# A nanobody against an HPt domain-containing protein

How do you hold on to a surface that is partly charged and partly greasy? Our site, on an HPt domain-containing protein from a Planctomycetota bacterium, is mostly helical, with glutamates scattered among alanines, leucines and a tyrosine. A binder has to cover the nonpolar patches without burying those carboxylates unpartnered.

The target: MNQHPAFDHQRINSLTELFGNSDAVRDLYIEFLDSCPERLAVIKQGVIDRRADLIEFAAHAIHGTSANIGVLNIEETSAAIQSVAHQHQFALVGAYVSELEEQIDGLREHIDLRAVI

The starting nanobody: QVQLVESGGGSVQAGGSLRLSCVASGDISSIRTMGWFRQAPGKEREGVAALGTRVDKTYYADSVKGRFTVSLDNAKNTVYLQMNSLKPEDTALYYCAAASIAPPFALDVELYDYWGQGTQVTVSA

The two are predicted to dock like this:
């Protein structure tokens, strides 16, 4: 079962005020989602190759964007990936990647249903 | 550093209820997960229940589902474990624990950075 997104509504409201409309904020979410497959692929290959630097770099990108647009569950999981990759705990990275995929799928489902963020 | 202080342990007959409390203090803004673990004599420490501090998600061991409820009072920085329908096999030293990362395995002892001293729960037949 895909995970429901956990939103930082205060952050989302601030973005909506900054851009002056909710469609612009929704577009940021779409751009984030569109970037995730490539970044996930880098993380997955990094697990196979035991390349912590590649895992951390791709997870950092997901973490930074998710924090900026206010999706808390993805933010926390991508931060965890950076932490456990830094410690070279690659089996744990794999487990977090599985959770992150469920979270990204849940967010995509939410956005597809045209719900307000 | 994070300090965790448990309270609420005690003795109760089977079928009874207890409520454990864990007050967190210190650098708690970085904590993402809090949980309850238990250790019976001669056994390994096992996860009981856990929750996310920012993401509203709870986790329970199969053995306690439907009987135990974990909850968080953010205003008091306090995690509770409501234990109902207690059984003798619930007898253990119960520990509060906290982690700075989100857990894919919320009941995995190795993911928790901070631990309380424990509070004893004894359930008599």
């Amino acid at each position: 079962m895909n995970q429901h997104p956990a939103f930082d509504h205060q952050r989302i409201n601030s973005l909506t005020e900054l851009f002056g409309n909710s469609d612009a904020v929704r577009d940021l979410y779409i751009e984030f989602l569109d970037s995730c497959p490539e970044r996930l692929a880098v993380i997955k290959q990094g697990v196979i190759d035991r390349r912590a630097d590649l895992i951390e770099f791709a997870a950092h990108a997901i973490h930074g964007t998710s924090a900026n647009i206010g999706v808390l569950n993805i933010e926390e999981t991508s931060a965890a990936i950076q932490s456990v990759a830094h410690q070279h705990q690659f089996a744990l990275v794999g487990a977090y990647v599985s959770e992150l995929e469920e979270q990204i799928d849940g967010l995509r489902e939410h956005i597809d249903l045209r719900a307000v963020i | 550093q994070v300090q965790l202080v448990e309270s609420g342990g005690g003795s109760v007959q089977a079928g009874g209820s207890l409520r454990l409390s864990c007050v967190a203090s210190g650098d708690i803004s970085s904590i993402r997960t809090m949980g309850w673990f238990r250790q019976a004599p001669g056994k390994e420490r096992e996860g009981v229940a856990a929750l996310g501090t920012r993401v509203d998600k709870t986790y329970y061991a199969d053995s306690v589902k439907g009987r135990f409820t974990v909850s968080l009072d953010n205003a008091k920085n306090t995690v509770y474990l409501q234990m109902n329908s207690l059984k003798p096999e619930d007898t253990a030293l119960y520990y509060c624990a906290a982690a700075s990362i989100a857990p894919p395995f919320a009941l995995d002892v190795e993911l928790y950075d901070y631990w309380g001293q424990g509070t004893q729960v004894t359930v008599s037949a």

Every complex we look at is a model, and every binding outcome is a prediction drawn from it, with nothing measured. Residues are numbered sequentially along each chain, without an antibody numbering scheme. Each candidate is made from, and compared with, the best design so far, which we call the baseline.

## 1. R54Y/P103I/P104I

We begin in two binder loops at once. In CDR2, R54 forms salt bridges with target E75 and E76. In CDR3, P103 grazes target Y96 and E99, while P104 rests on A95 and Y96.

Computed binding goes far down, and we keep the starting design. The candidate has no reliable placement on the target. Losing a positive charge beside the glutamates could hurt, as could loosening a proline-rich loop, but we cannot separate the effects.

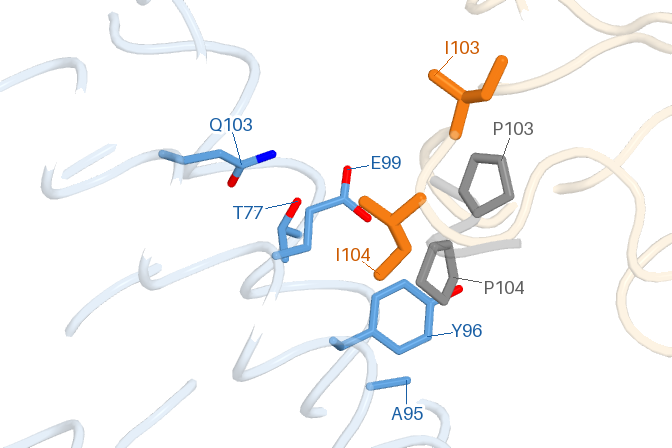
P103I and P104I laid onto the starting pose near target A95, Y96 and E99, with old side chains gray, new ones orange and target residues blue. These views use one predicted model apiece and draw its polar contacts as dashes; the text goes by what most predictions agree on, which may be fewer bonds.

## 2. T53I

Binder T53, in CDR2, has no lasting contact with the target.

With isoleucine here, the nanobody is expected to be a stronger binder, and T53I enters the baseline. I53 makes no steady contact either, but its neighbor R54 now lies against target L72. The benefit may be indirect, through how the loop presents that arginine.

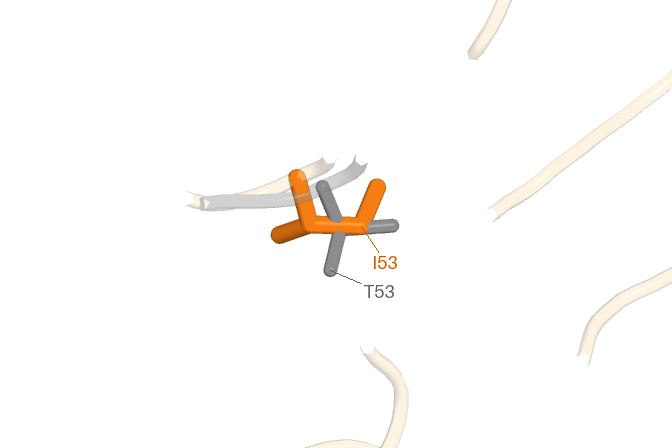
T53I, with no target residue close enough to be drawn.

## 3. I101Y

Over in CDR3, binder I101 sits against the small side chain of target A80.

The tyrosine candidate scores below the baseline and is set aside. Y101 keeps A80 and also reaches target S83, so more contact need not be better. Perhaps a large ring with a hydroxyl suits this spot less well than a compact aliphatic group.

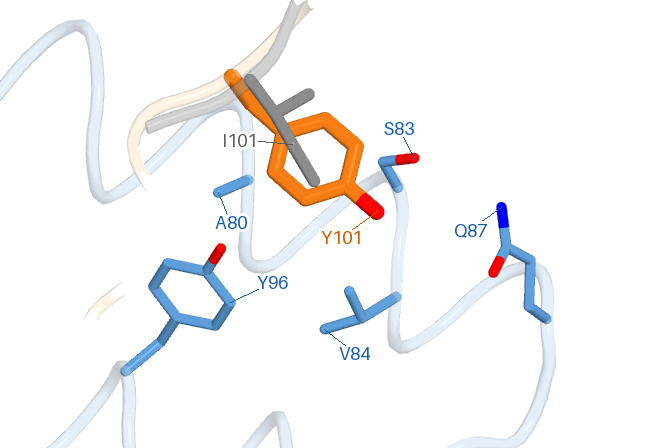
I101Y near target A80, S83 and Y96.

## 4. V55L/P103K

Binder V55 nestles against target A6 and N73, and P103 only brushes target Y96.

This pair is expected to be a much weaker binder, so we drop it. The model finds no convincing way to dock it. Leucine may crowd the spot, or lysine may disturb the shape of CDR3; neither swap is isolated here.

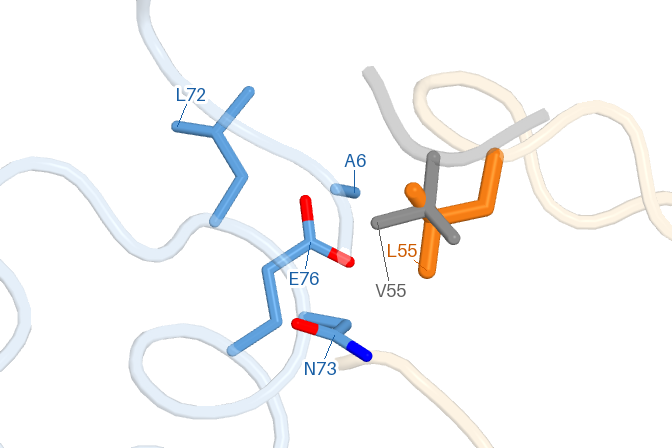
V55L beside target A6, L72, N73 and E76.

## 5. I101L

We return to binder I101, on target A80, and try its isomer.

Computed binding holds about level, and isoleucine stays. L101 covers the same alanine. Taken with the tyrosine result, this suggests that a medium aliphatic side chain fits, wherever it branches.

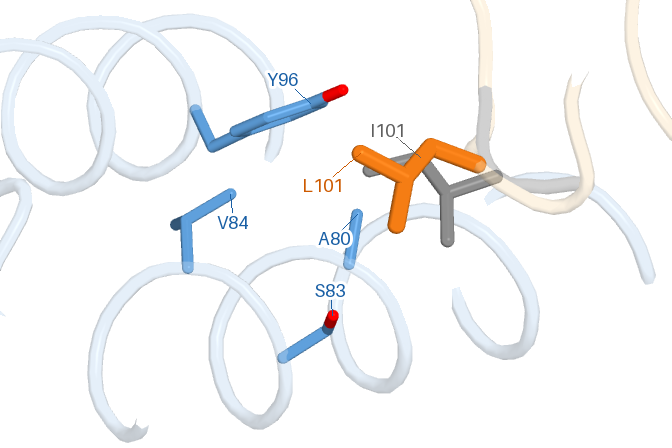
I101L near target A80, S83 and Y96.

## 6. V55T/D56R

These swaps are neighbors in CDR2. Binder V55 touches target A6 and N73, while D56 has no regular partner on the target.

The candidate scores about even with the baseline, and neither swap is kept. T55, similar in shape to valine, holds those contacts and adds target L72; R56 finds no steady partner. Both swaps could be neutral, or they could cancel.

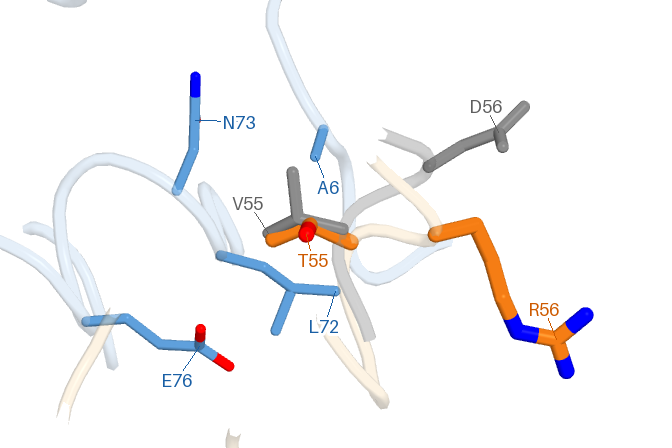
V55T and D56R, with target A6, L72, N73 and E76.

## 7. I31L/V55T/K57Q

Binder I31, in CDR1, makes no steady target contact. V55 still lies on target A6 and N73, and K57 skims Q3 and E99.

Computed binding goes up, and all three swaps join the baseline. L31 stays out of the interface, T55 again adds target L72, and Q57 hydrogen-bonds to the backbone of target H4. A neutral amide plausibly suits that exposed backbone, though the credit belongs to the group.

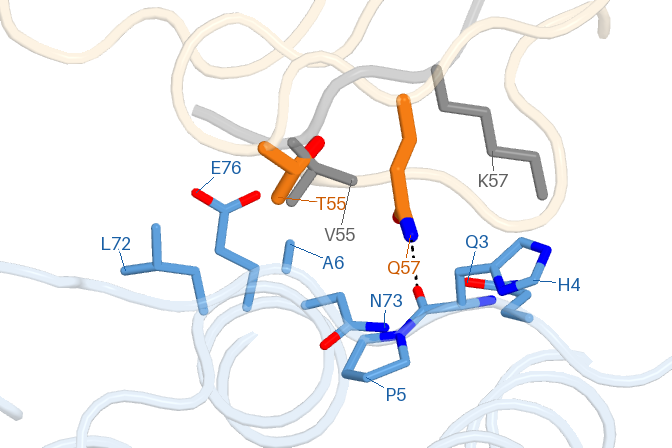
V55T and K57Q near target Q3, H4, A6, L72 and N73.

## 8. R32S

In CDR1, binder R32 lies along target E76 and forms a salt bridge with it.

We get a weaker predicted binder, and the arginine stays. S32 hardly reaches E76, and binder R54 also loses its packing and salt bridge there. The arginines seem to work together around this glutamate, and a short, neutral serine cannot stand in.

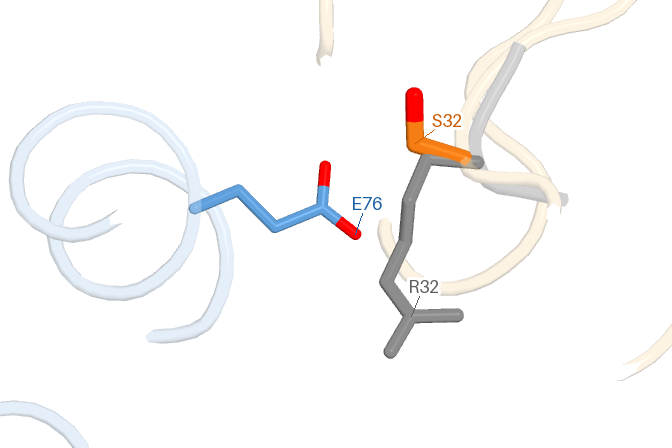
R32S beside target E76.

## 9. P103L

Now we change binder P103 alone. It has only glancing contact with target Y96 and E99.

The score falls far below the baseline, so proline remains. No dependable bound arrangement emerges. Since proline touches so little, its likely job is to constrain the CDR3 backbone, which could also explain the earlier candidates that replaced it.

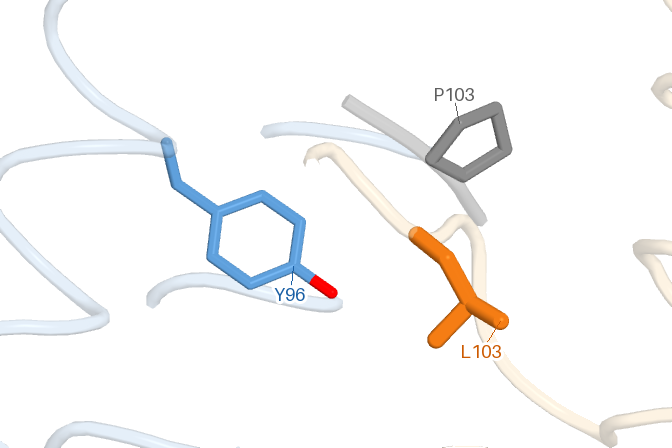
P103L near target Y96.

## 10. P103G

At the same binder proline, on the fringe of target Y96 and E99, we remove the side chain altogether.

Again computed binding drops sharply, and the baseline stands. G103 still brushes Y96 and binder F105 gains contact with it, but Q57 loses its hydrogen bond to target H4. Small and large replacements both fare badly, which points toward backbone shape as the cause.

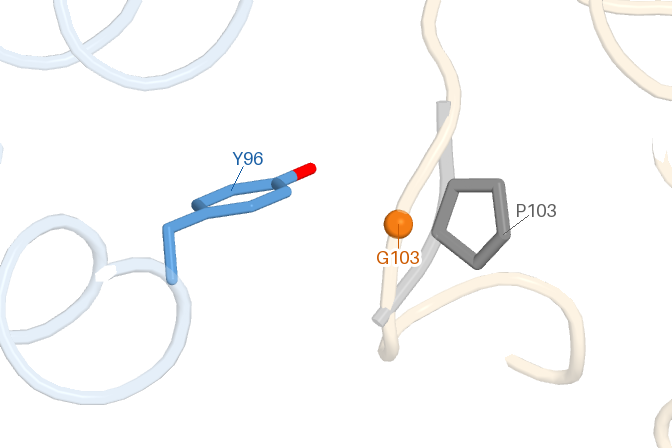
P103G near target Y96.

## 11. L111Q

Further along CDR3, binder L111 has no consistent contact with the target.

Expected binding is essentially unchanged, and we keep leucine. Q111 just reaches target L92 and Y96. This peripheral position appears to tolerate a polar group without profiting from it.

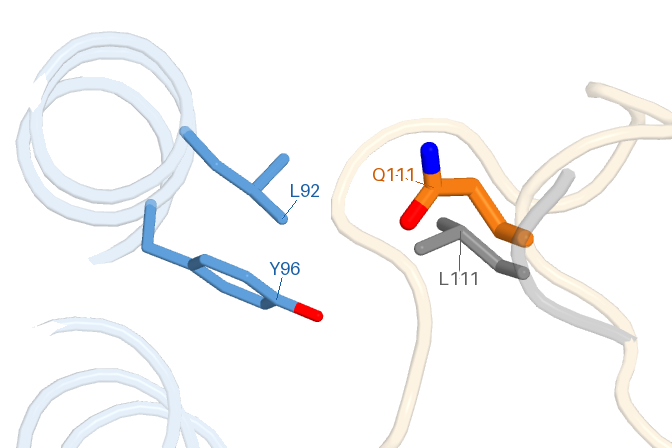
L111Q near target L92 and Y96.

## 12. D56R

Binder D56 still lacks a steady target partner, and this time we swap it by itself.

The candidate scores above the baseline and replaces it. R56 makes no steady contact, so contacts do not explain the gain. Trading a negative charge for a positive one may help near an acidic surface. Yet this swap brought no net gain alongside V55T earlier, so the benefit may depend on its surroundings.

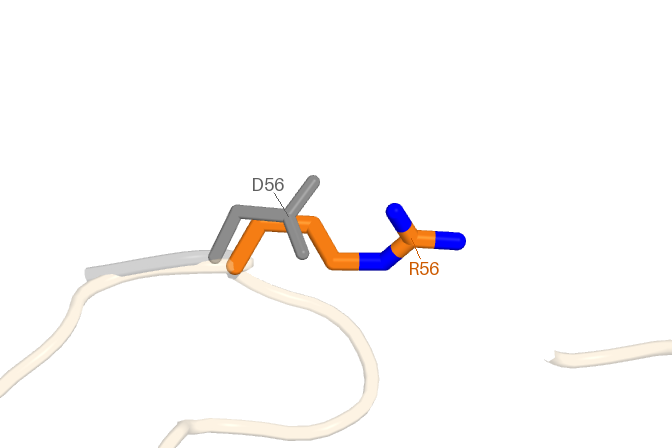
D56R, with no target residue near enough to appear.

## 13. P104I

Binder P104 presses against target A95 and Y96.

Isoleucine is expected to make a weaker binder, and we discard it. I104 touches Y96 and E99 but leaves A95. Elsewhere, binder A102 gains target E76, and Q57 loses its bond to H4. The compact proline ring probably fits this patch better while bracing the loop.

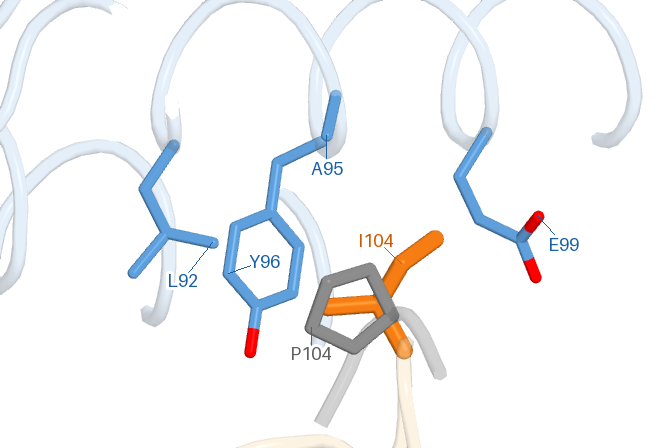
P104I among target L92, A95, Y96 and E99.

## 14. A102P/A106G

Both swaps are in CDR3. Binder A102 makes a backbone hydrogen bond to target Y96, and A106 has no lasting target contact.

Computed binding goes up by a large margin, and we carry both forward. P102 keeps the hydrogen bond and leans on target E76, while G106 has no steady contact. Binder Y59 now touches and hydrogen-bonds to target E99, and Q57 trades its H4 bond for packing on Q3. Proline may stiffen the loop while glycine eases a turn, but we cannot credit either alone.

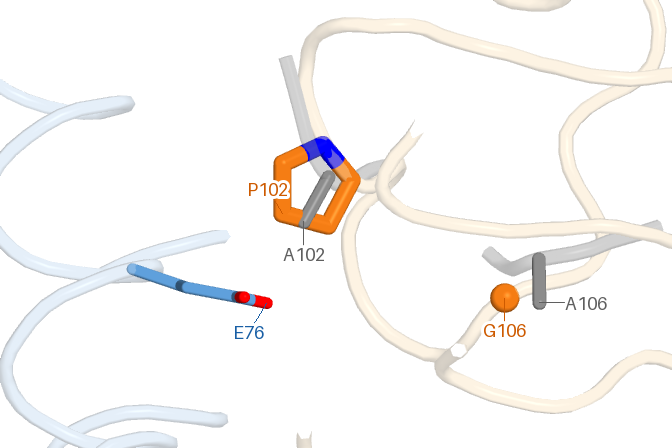
A102P and A106G, with target E76.

## 15. P102I/F105E

Binder P102 contacts target E76 and hydrogen-bonds to Y96. F105 now lies across target S98, E99 and E102, with a backbone hydrogen bond to E99.

This candidate scores far below the baseline and is not kept. I102 preserves the proline's contacts, but E105 retains only the backbone bond. Binder R32 also loses its packing on target E76, Q57 its packing on Q3, and Y59 its bond to E99. A carboxylate among glutamates is a natural suspect, although losing proline's rigidity may contribute.

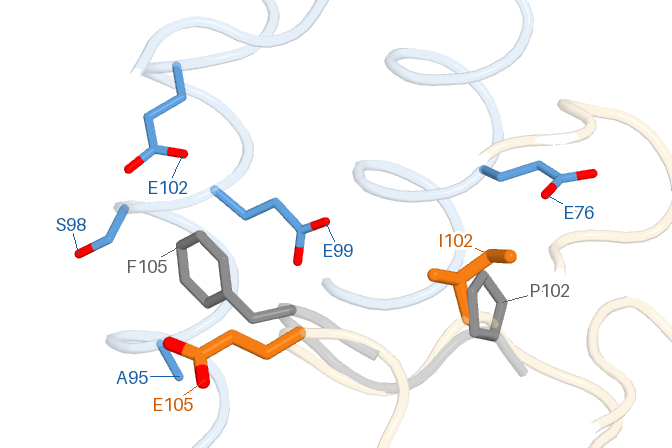
P102I and F105E near target E76, S98, E99 and E102.

## What this target wants

The best design is candidate 14, which carries I31L/T53I/V55T/D56R/K57Q/A102P/A106G. It is modeled with a confident interface and is expected to be a far stronger binder than our starting point.

Its sequence: QVQLVESGGGSVQAGGSLRLSCVASGDISSLRTMGWFRQAPGKEREGVAALGIRTRQTYYADSVKGRFTVSLDNAKNTVYLQMNSLKPEDTALYYCAAASIPPPFGLDVELYDYWGQGTQVTVSA

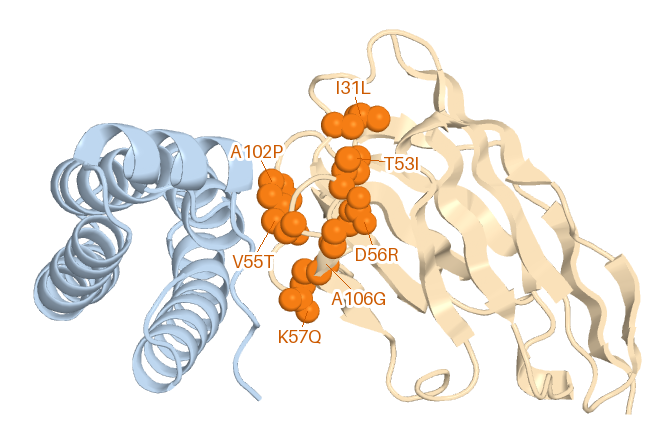
The final complex, with the target pale blue, the binder pale orange and side chains that differ from the start as orange spheres.

The predictions favor arginines at binder positions 32 and 54, facing target E76 and, for R54, E75. Nearby, they favor a compact threonine at 55 against target A6, L72 and N73, glutamine at 57 beside Q3, and tyrosine at 59 bonding to E99, though none of these is tested alone. I53 and R56 appear to help without steady contact.

In CDR3, they favor a medium aliphatic residue at 101 over target A80, prolines at 103 and 104 near Y96, and the pairing of P102 with G106. An aromatic ring at 105 covers target S98, E99 and E102.

The predictions argue against removing the positive charge at 32, putting tyrosine at 101 and, less directly, placing an acid at 105. Above all, they favor leaving P103 in place, however little of the target it touches.